Designing a minibinder against Blastocystis LAMTOR5

An isoleucine on one of the target's helices marks the spot where the starting binder's first helix and second strand converge. The target is late endosomal/lysosomal adaptor and MAPK and MTOR activator 5 (LAMTOR5) from Blastocystis, and the binder has 71 residues. All structures and binding effects here are computed, and none has been tested experimentally.

Target sequence: MSSPSAILIDPEGSVIATIGSKHIGNLSSSSGLLYNIYSTAKTIVPGKEPIITIETNQGCVIEKARGNNVVCMIDQVK

Starting binder: NKEEKEALEKIIEDLGKLIAILTGDPEMEEEVKKKGKPEPFKGKSPNGVARIIIPLESGLEIYLYIKFPPN

Modelled complex:
């Protein structure tokens, strides 16, 4: 059983779309941090768009580009 | 590579803030920042994978992977 969620973050760090529970409010209030992590990682190899995985024993977050936005896929129980 | 290290250090700082929010434990921010070491791939990781492992005193382990696909 999986309860994945996704949020879409615009270049200003604002959540513009969600899939799944809208009550992942801590993660929504973290959207600026998630965007900054992506944008800083992008500076490491200019011209390439990174894929970032943050994995813990309590869940994981995967970030990647979607157009000018960043999509974050969240799986909290793994 | 100084610029890569500085970028990874900034990412670890933001990761610490994120973990503190997600766990509800503000002390984790400082622990992640202290224990996060920007030592990616052995043999230099120019375009591949940067991997950072942050073991916390609570036993929680955080794995950060940054992958740069060739496309």
């Amino acid at each position: 059983m999986s309860s994945p969620s996704a949020i879409l973050i615009d270049p200003e760090g604002s959540v513009i779309a969600t899939i799944g529970s809208k009550h992942i409010g801590n993660l929504s209030s973290s959207s600026g941090l998630l965007y900054n992590i992506y944008s800083t990682a992008k500076t490491i190899v200019p011209g390439k768009e990174p894929i970032i995985t943050i994995e813990t024993n309590q869940g994981c977050v995967i970030e990647k580009a979607r157009g000018n936005n960043v999509v974050c896929m969240i799986d909290q129980v793994k | 590579n100084k610029e890569e290290k500085e970028a990874l250090e900034k990412i670890i700082e933001d990761l610490g803030k994120l973990i503190a929010i997600l766990t509800g434990d503000p002390e984790m921010e400082e622990e992640v920042k202290k224990k996060g070491k920007p030592e990616p791939f052995k043999g230099k990781s120019p375009n591949g994978v940067a991997r950072i492992i942050i073991p916390l005193e609570s036993g929680l382990e955080i794995y950060l992977y940054i992958k740069f696909p060739p496309n």

That isoleucine is Ile44. The binder's first helix lies along the target's helical face, from Ser30 to Ile44, while its second strand forms backbone hydrogen bonds with target Ile51, Thr53 and Glu55. Each step edits the current lead, the best binder so far, and is compared with it.

Problem: What does E4N/I11V/L15K do in the first helix?

Solution: It is predicted to bind much more weakly and is dropped. Binder Glu4 originally touches target Ile44, Ile11 meets target Thr40 and Ala41, and Leu15 rests on target Ile54. The variant has no reliable placement. A charge beside greasy Ile54 is a plausible cause, though the edits are not separated.

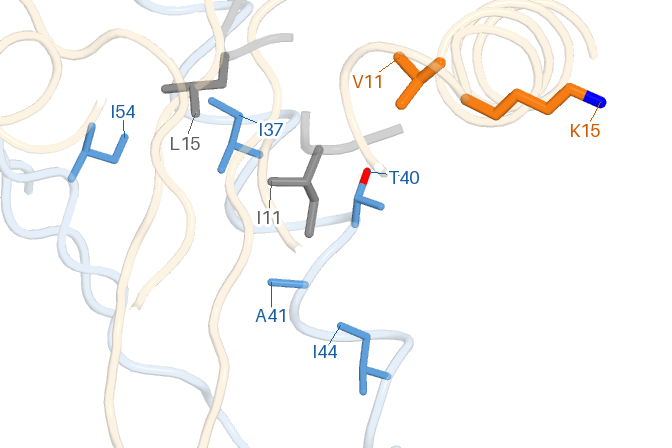
I11V/L15K laid onto the earlier pose near target Thr40, Ala41 and Ile54, with old side chains gray, new ones orange and target residues blue. In every panel, a dashed line is a polar contact in that particular model; the text goes by what most predictions agree on, which may be fewer bonds.

Problem: How does K5E/I19L/L60D fare?

Solution: It outperforms in silico and becomes the current lead. Binder Leu60 lay against target Thr56 and Gln58, whereas Asp60 hydrogen-bonds to target Asn57, a pairing that may suit this polar patch. Binder Leu64 also settles against target Ile52 and Ile54. The two helix edits make no lasting contact but could contribute indirectly.

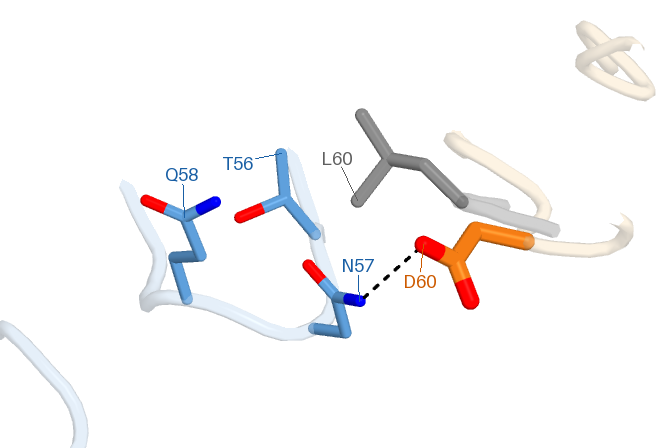
L60D beside target Thr56, Asn57 and Gln58.

Problem: What follows from L15A/P40L/E57R?

Solution: Predicted binding is about the same, so the current lead stays. Binder Ala15 gives up target Ile54 and only grazes target Ile37, but binder Leu19 now reaches Ile54, perhaps compensating. Both loop edits lie off the interface.

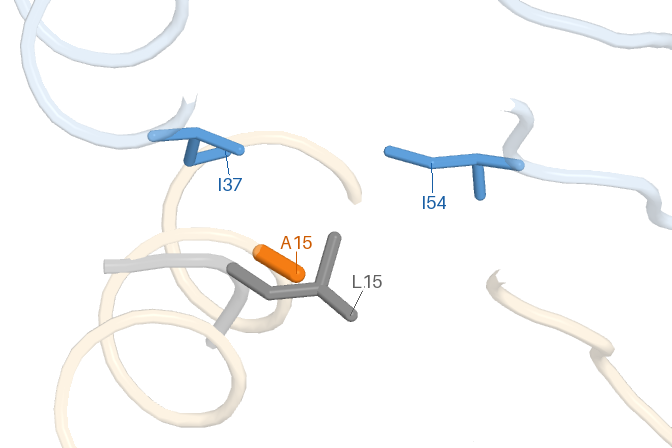
L15A near target Ile37 and Ile54.

Problem: Does E31I/E39Y/E61R/K67F change anything?

Solution: It is predicted to stabilize the complex, and all four edits carry forward. Binder Phe67 keeps lysine's backbone bond to target Ile51, position 61 still just brushes target Glu55, and positions 31 and 39 make no steady contact. Binder Ile66 gains target Pro50, but the contacts otherwise explain little.

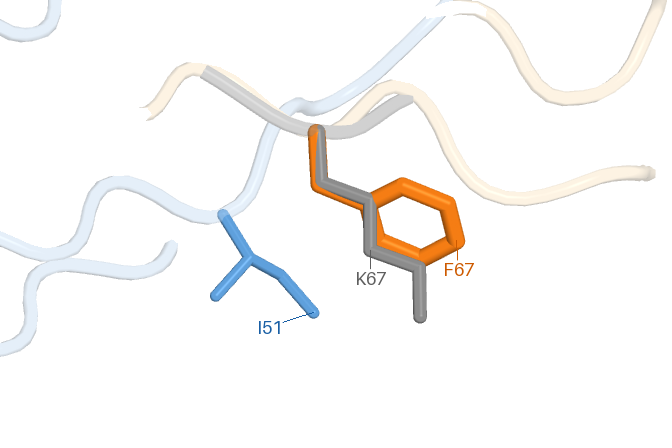
K67F beside target Ile51.

Problem: What about L15A/G36A/S45T?

Solution: It performs about equally in silico and is set aside. Again binder Ala15 trades packing on target Ile54 for a light touch on Ile37, with the loop edits out of contact. Leucine's full bulk seems dispensable here.

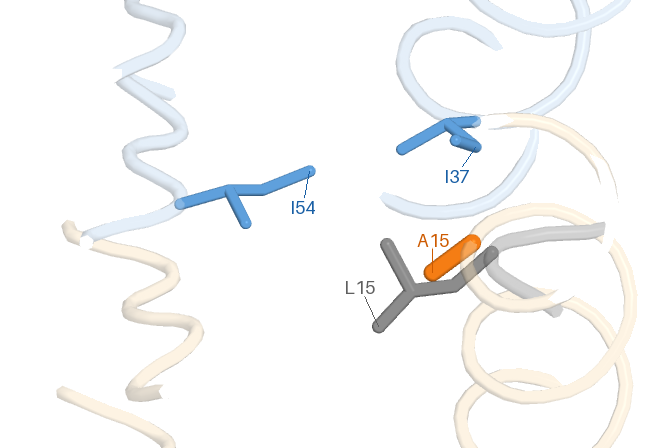
L15A with target Ile37 and Ile54.

Problem: How does G36A/N47E/P55K, in the loops and first strand, compare?

Solution: It is expected neither to help nor to hurt, and the current lead stands. None of these positions engages the target before or after, which may be why the new charges are tolerated.

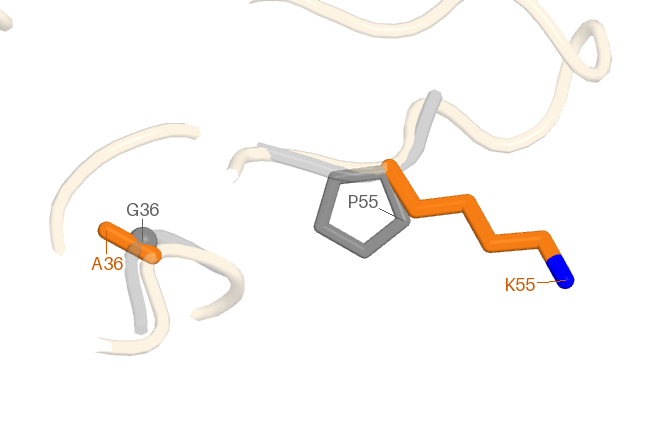
G36A/P55K, with no target residue close enough to draw.

Problem: What is the effect of L15R/L18M/I66T?

Solution: It is predicted to destabilize the complex severely. In the current lead, Leu15 covers target Ile54, Leu18 covers target Ser30, Leu33 and Leu34, and Ile66 covers target Ala41, Pro50 and Ile52. The variant cannot be placed with confidence, possibly because arginine and threonine bring polar groups into a largely hydrophobic seam.

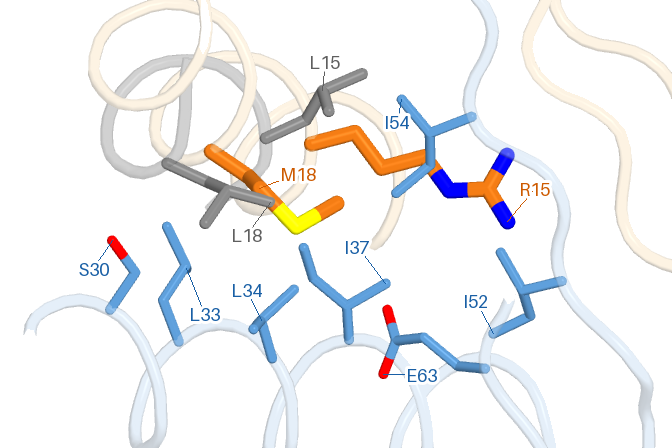
L18M/L15R near target Leu33, Leu34, Ile37 and Ile54.

Problem: Where does L15F/L18V/L64N/Y65Q leave the design?

Solution: It underperforms badly in silico. Binder Phe15 and Val18 keep their predecessors' partners, though perhaps with a poorer fit. Binder Asn64 exchanges packing on target Ile52 and Ile54 for a hydrogen bond to the Thr53 backbone, and binder Gln65 retains only its backbone bond. The added polar bond probably cannot repay the lost hydrophobic cover.

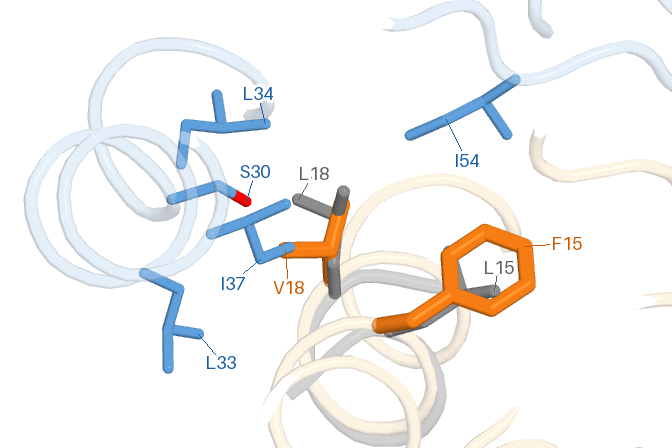
L18V/L15F facing target Ser30, Leu33, Leu34 and Ile54.

Problem: How does the first helix take L8M/L15H/L19I?

Solution: Much weaker binding is predicted, with no dependable pose. Binder Leu8 had touched target Ile44 and Leu15 target Ile54, while Leu19 had no steady partner. Histidine's polar ring may be a poor match for Ile54, though it is not tested alone.

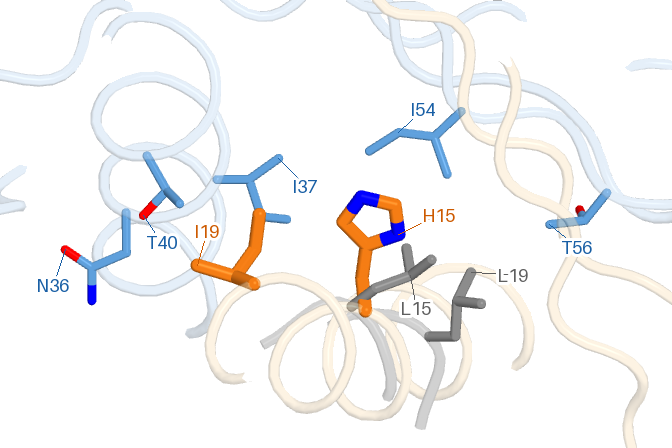
L15H/L19I near target Ile37, Ile54 and Thr56.

Problem: What does K2E/M28A/P69F do?

Solution: It is expected to hurt. Binder Pro69 had a backbone hydrogen bond with target Lys48; Phe69 instead leans on target Ile51, and the binder's strand loses packing on target Pro50 and Thr53. Positions 2 and 28 are out of contact, but shortening Met28 could affect the binder's own fold.

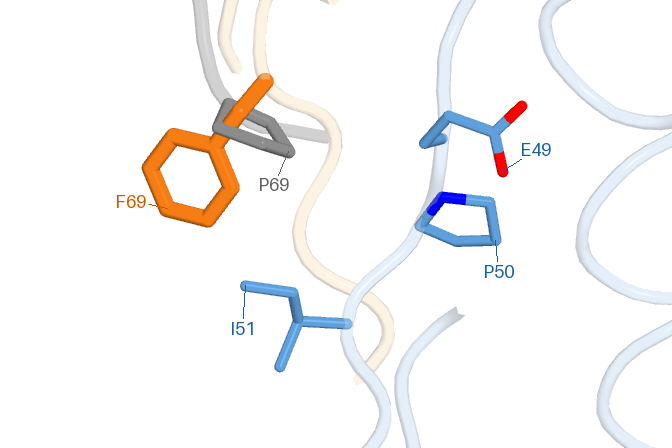
P69F beside target Glu49, Pro50 and Ile51.

Problem: How does I11L/P55Q/D60K/N71Q compare?

Solution: This variant is predicted to bind more weakly. Binder Leu11 adds target Ile37, but Lys60 touches target Asn57 without aspartate's hydrogen bond. Binder Ile66 loses target Pro50 and Ile52, the bond to target Lys48 disappears, and neither new glutamine holds a contact. The cost may be spread across these losses.

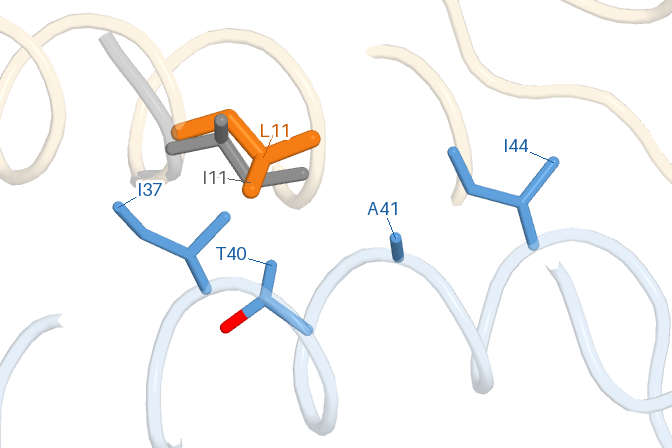
I11L among target Ile37, Thr40, Ala41 and Ile44.

Problem: What comes of L8M/K17Y/F67Y?

Solution: Predicted binding hardly moves, and the edits are not kept. Binder Met8 only skims target Ile44, Tyr17 takes over lysine's contact with target Leu33, and Tyr67 preserves the bond to target Ile51. That bond uses the backbone, so different side chains can supply it.

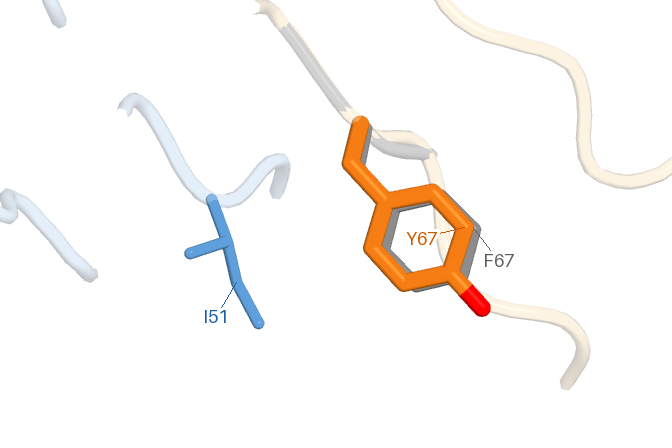
F67Y next to target Ile51.

Problem: What happens with A7P/I11N/L22Q/I62N?

Solution: It is expected to hurt greatly, and no convincing complex emerges. Binder Ala7 had met target Ile44, Ile11 target Thr40 and Ala41, and Ile62 target Thr56, while Leu22 grazed target Ser30. Proline may disrupt the helix, and the three amides replace hydrophobic surface.

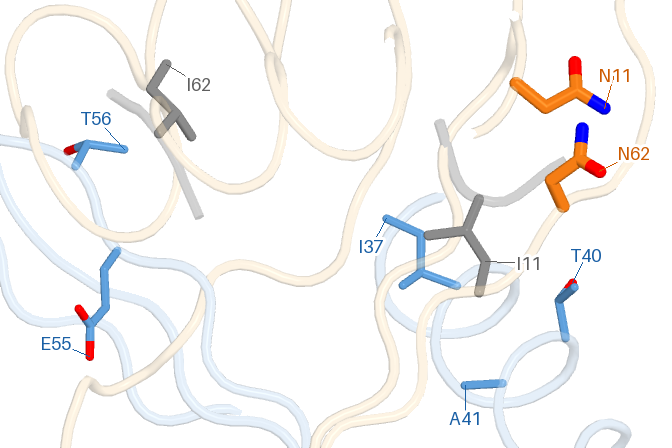
I11N/I62N laid onto the earlier pose near target Thr40, Ala41 and Thr56.

Problem: Does E13K/D60K/F68Y/P69F shift the balance?

Solution: It roughly ties in silico, leaving the current lead in place. Binder Tyr68 and Phe69 gain hydrogen bonds to the backbones of target Ala41 and Glu49, respectively, while the bonds to target Asn57 and Lys48 go. Binder Lys13 makes no contact. Gains may offset losses, and neither D60K nor P69F always brings a predicted penalty.

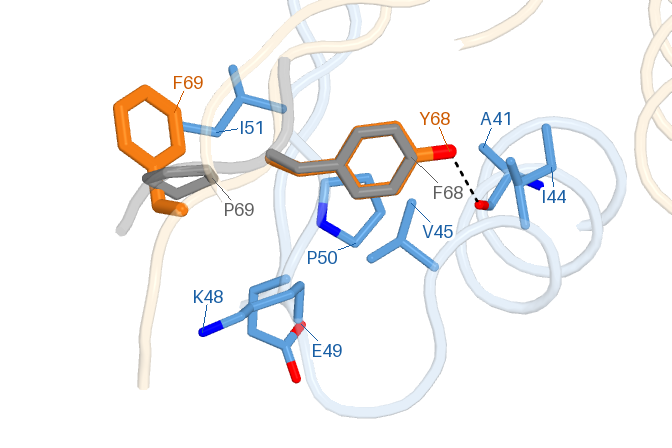
F68Y/P69F near target Ala41, Lys48, Glu49 and Ile51.

Problem: How does E4Q/D14E/F68Y perform?

Solution: The complex is predicted to be about as stable, so nothing carries forward. Binder Gln4 stays on target Ile44, and Glu14 swaps target Leu33 for Asn36 while keeping Ile37. Binder Tyr68 again bonds to target Ala41, perhaps only repaying the cost of taking its hydroxyl out of water.

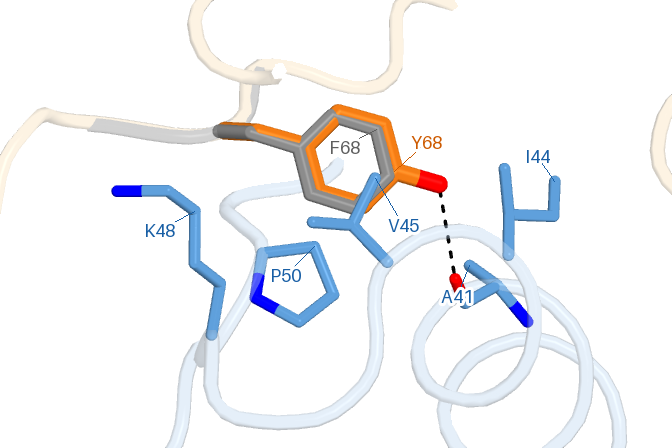
F68Y among target Ala41, Ile44, Val45, Lys48 and Pro50.

Problem: What does E4I/D14Y/L22Y/Y65F bring?

Solution: No clear change in binding is expected, and the current lead remains. Binder Ile4 and Phe65 keep the old contacts, so the Tyr65 hydroxyl appears unnecessary. Binder Tyr14 adds target Asn36, and Tyr22 only brushes the region around target Thr56.

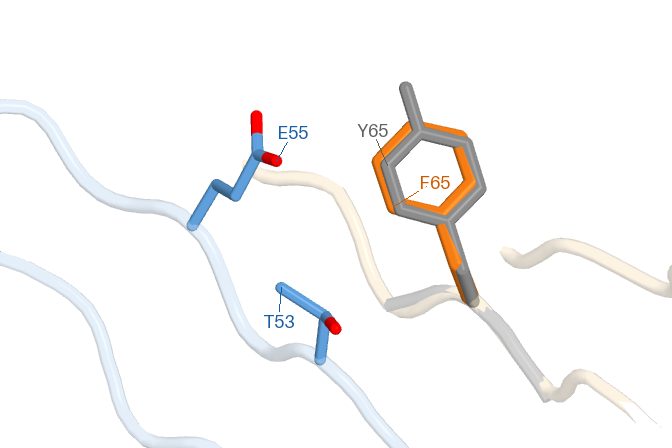
Y65F beside target Thr53 and Glu55.

Problem: What is the result of L8R/D14E/L18T?

Solution: It underperforms in silico. Binder Thr18 keeps target Leu34 but loses Ser30 and Leu33, and binder Arg8 scarcely reaches target Ile44. Binder Glu14 repeats a shift tolerated earlier, so suspicion falls on the two lost leucines.

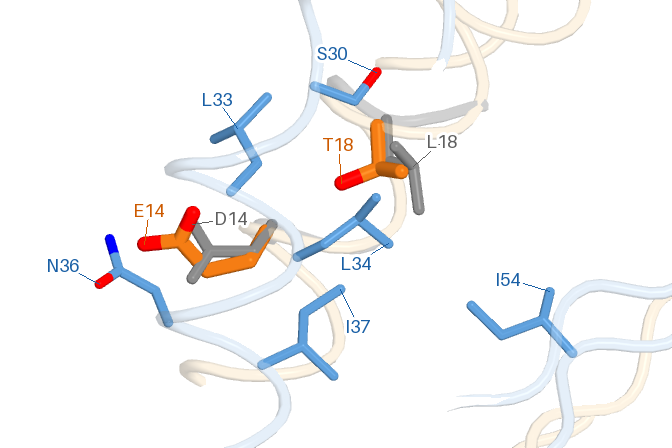
L18T/D14E near target Ser30, Leu33, Leu34, Asn36 and Ile37.

Problem: How does E4Y/Y63M/Y65L fare?

Solution: It is predicted to bind more tightly and becomes the current lead. Binder Tyr4 stays on target Ile44, while Met63 and Leu65 keep their backbone bonds to target Glu55 and Thr53. Binder positions 8 and 65 lose their packing, but a binder loop engages: Phe41 meets target Ile44, Pro46 rests on target Lys48, and Asn47 hydrogen-bonds to that lysine. This may explain the gain, though no single edit can be credited.

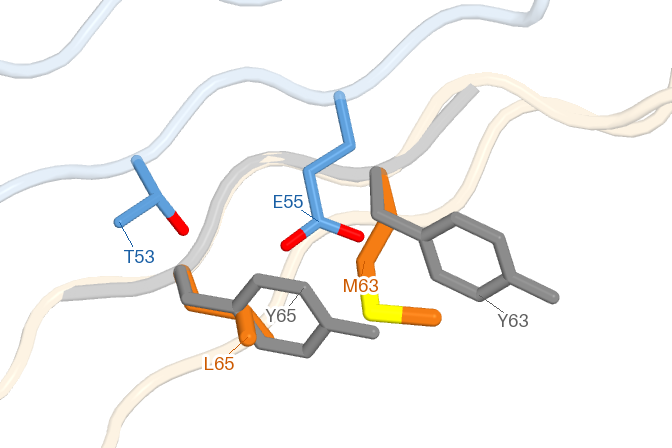
Y65L/Y63M opposite target Thr53 and Glu55.

Problem: What does D14I/P46W/M63V do?

Solution: It is predicted to destabilize the complex and is dropped. Binder Ile14 adds target Asn36 and Val63 keeps its backbone bond, but Trp46 and Asn47 both let go of target Lys48. Replacing proline with bulky tryptophan may reshape the loop.

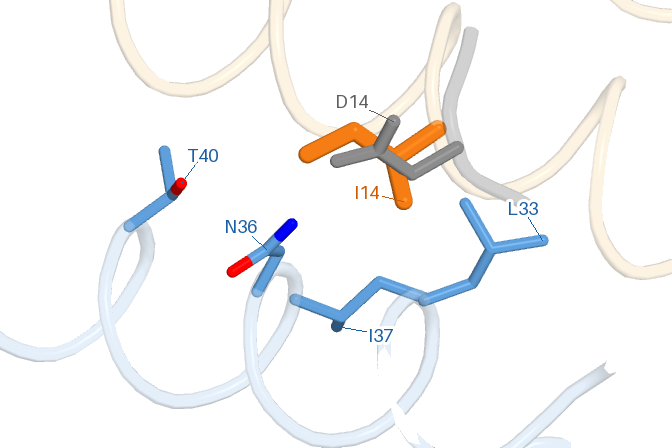
D14I near target Leu33, Asn36, Ile37 and Thr40.

The best design overall combines K5E/I19L/L60D, E31I/E39Y/E61R/K67F and E4Y/Y63M/Y65L. It far outperforms the start in silico, with a confidently modeled interface.

Final binder: NKEYEEALEKIIEDLGKLLAILTGDPEMEEIVKKKGKPYPFKGKSPNGVARIIIPLESGDRIMLLIFFPPN

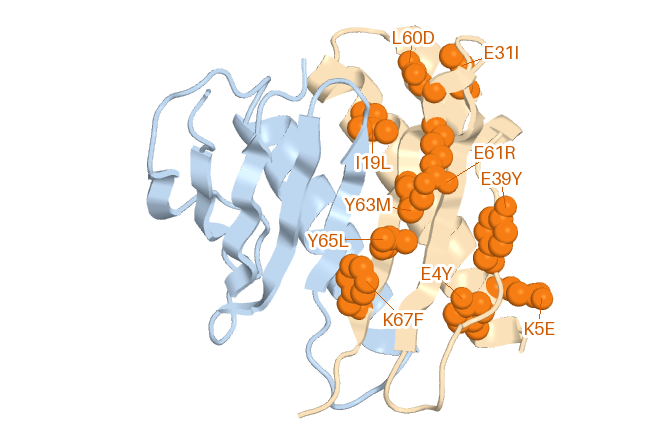
The final complex, with the target pale blue, the binder pale orange and side chains that differ from the start as orange spheres.

The predictions favor a binder that pairs a strand with the target's strand and lays a hydrophobic helix alongside. Binder positions 63, 65 and 67 supply backbone bonds to target Glu55, Thr53 and Ile51 and accept varied side chains. Binder Leu64, Ile66 and Phe68 provide nonpolar cover for target Ile54, Ile52, Pro50 and Ile44, with binder Ile62 on target Thr56. On the binder's helix, the favored set is Ile11 against target Thr40 and Ala41, Leu18 against target Leu33 and Leu34, and leucine or alanine at position 15.

At the edges, the models favor binder Asp60 near target Asn57 and the binder's Pro46 and Asn47 loop against target Lys48. They argue against charged or aromatic residues at position 15, polar replacements at 11, 18, 62, 64 and 66, and proline within the first helix, although each of those warnings comes from edits made in combination.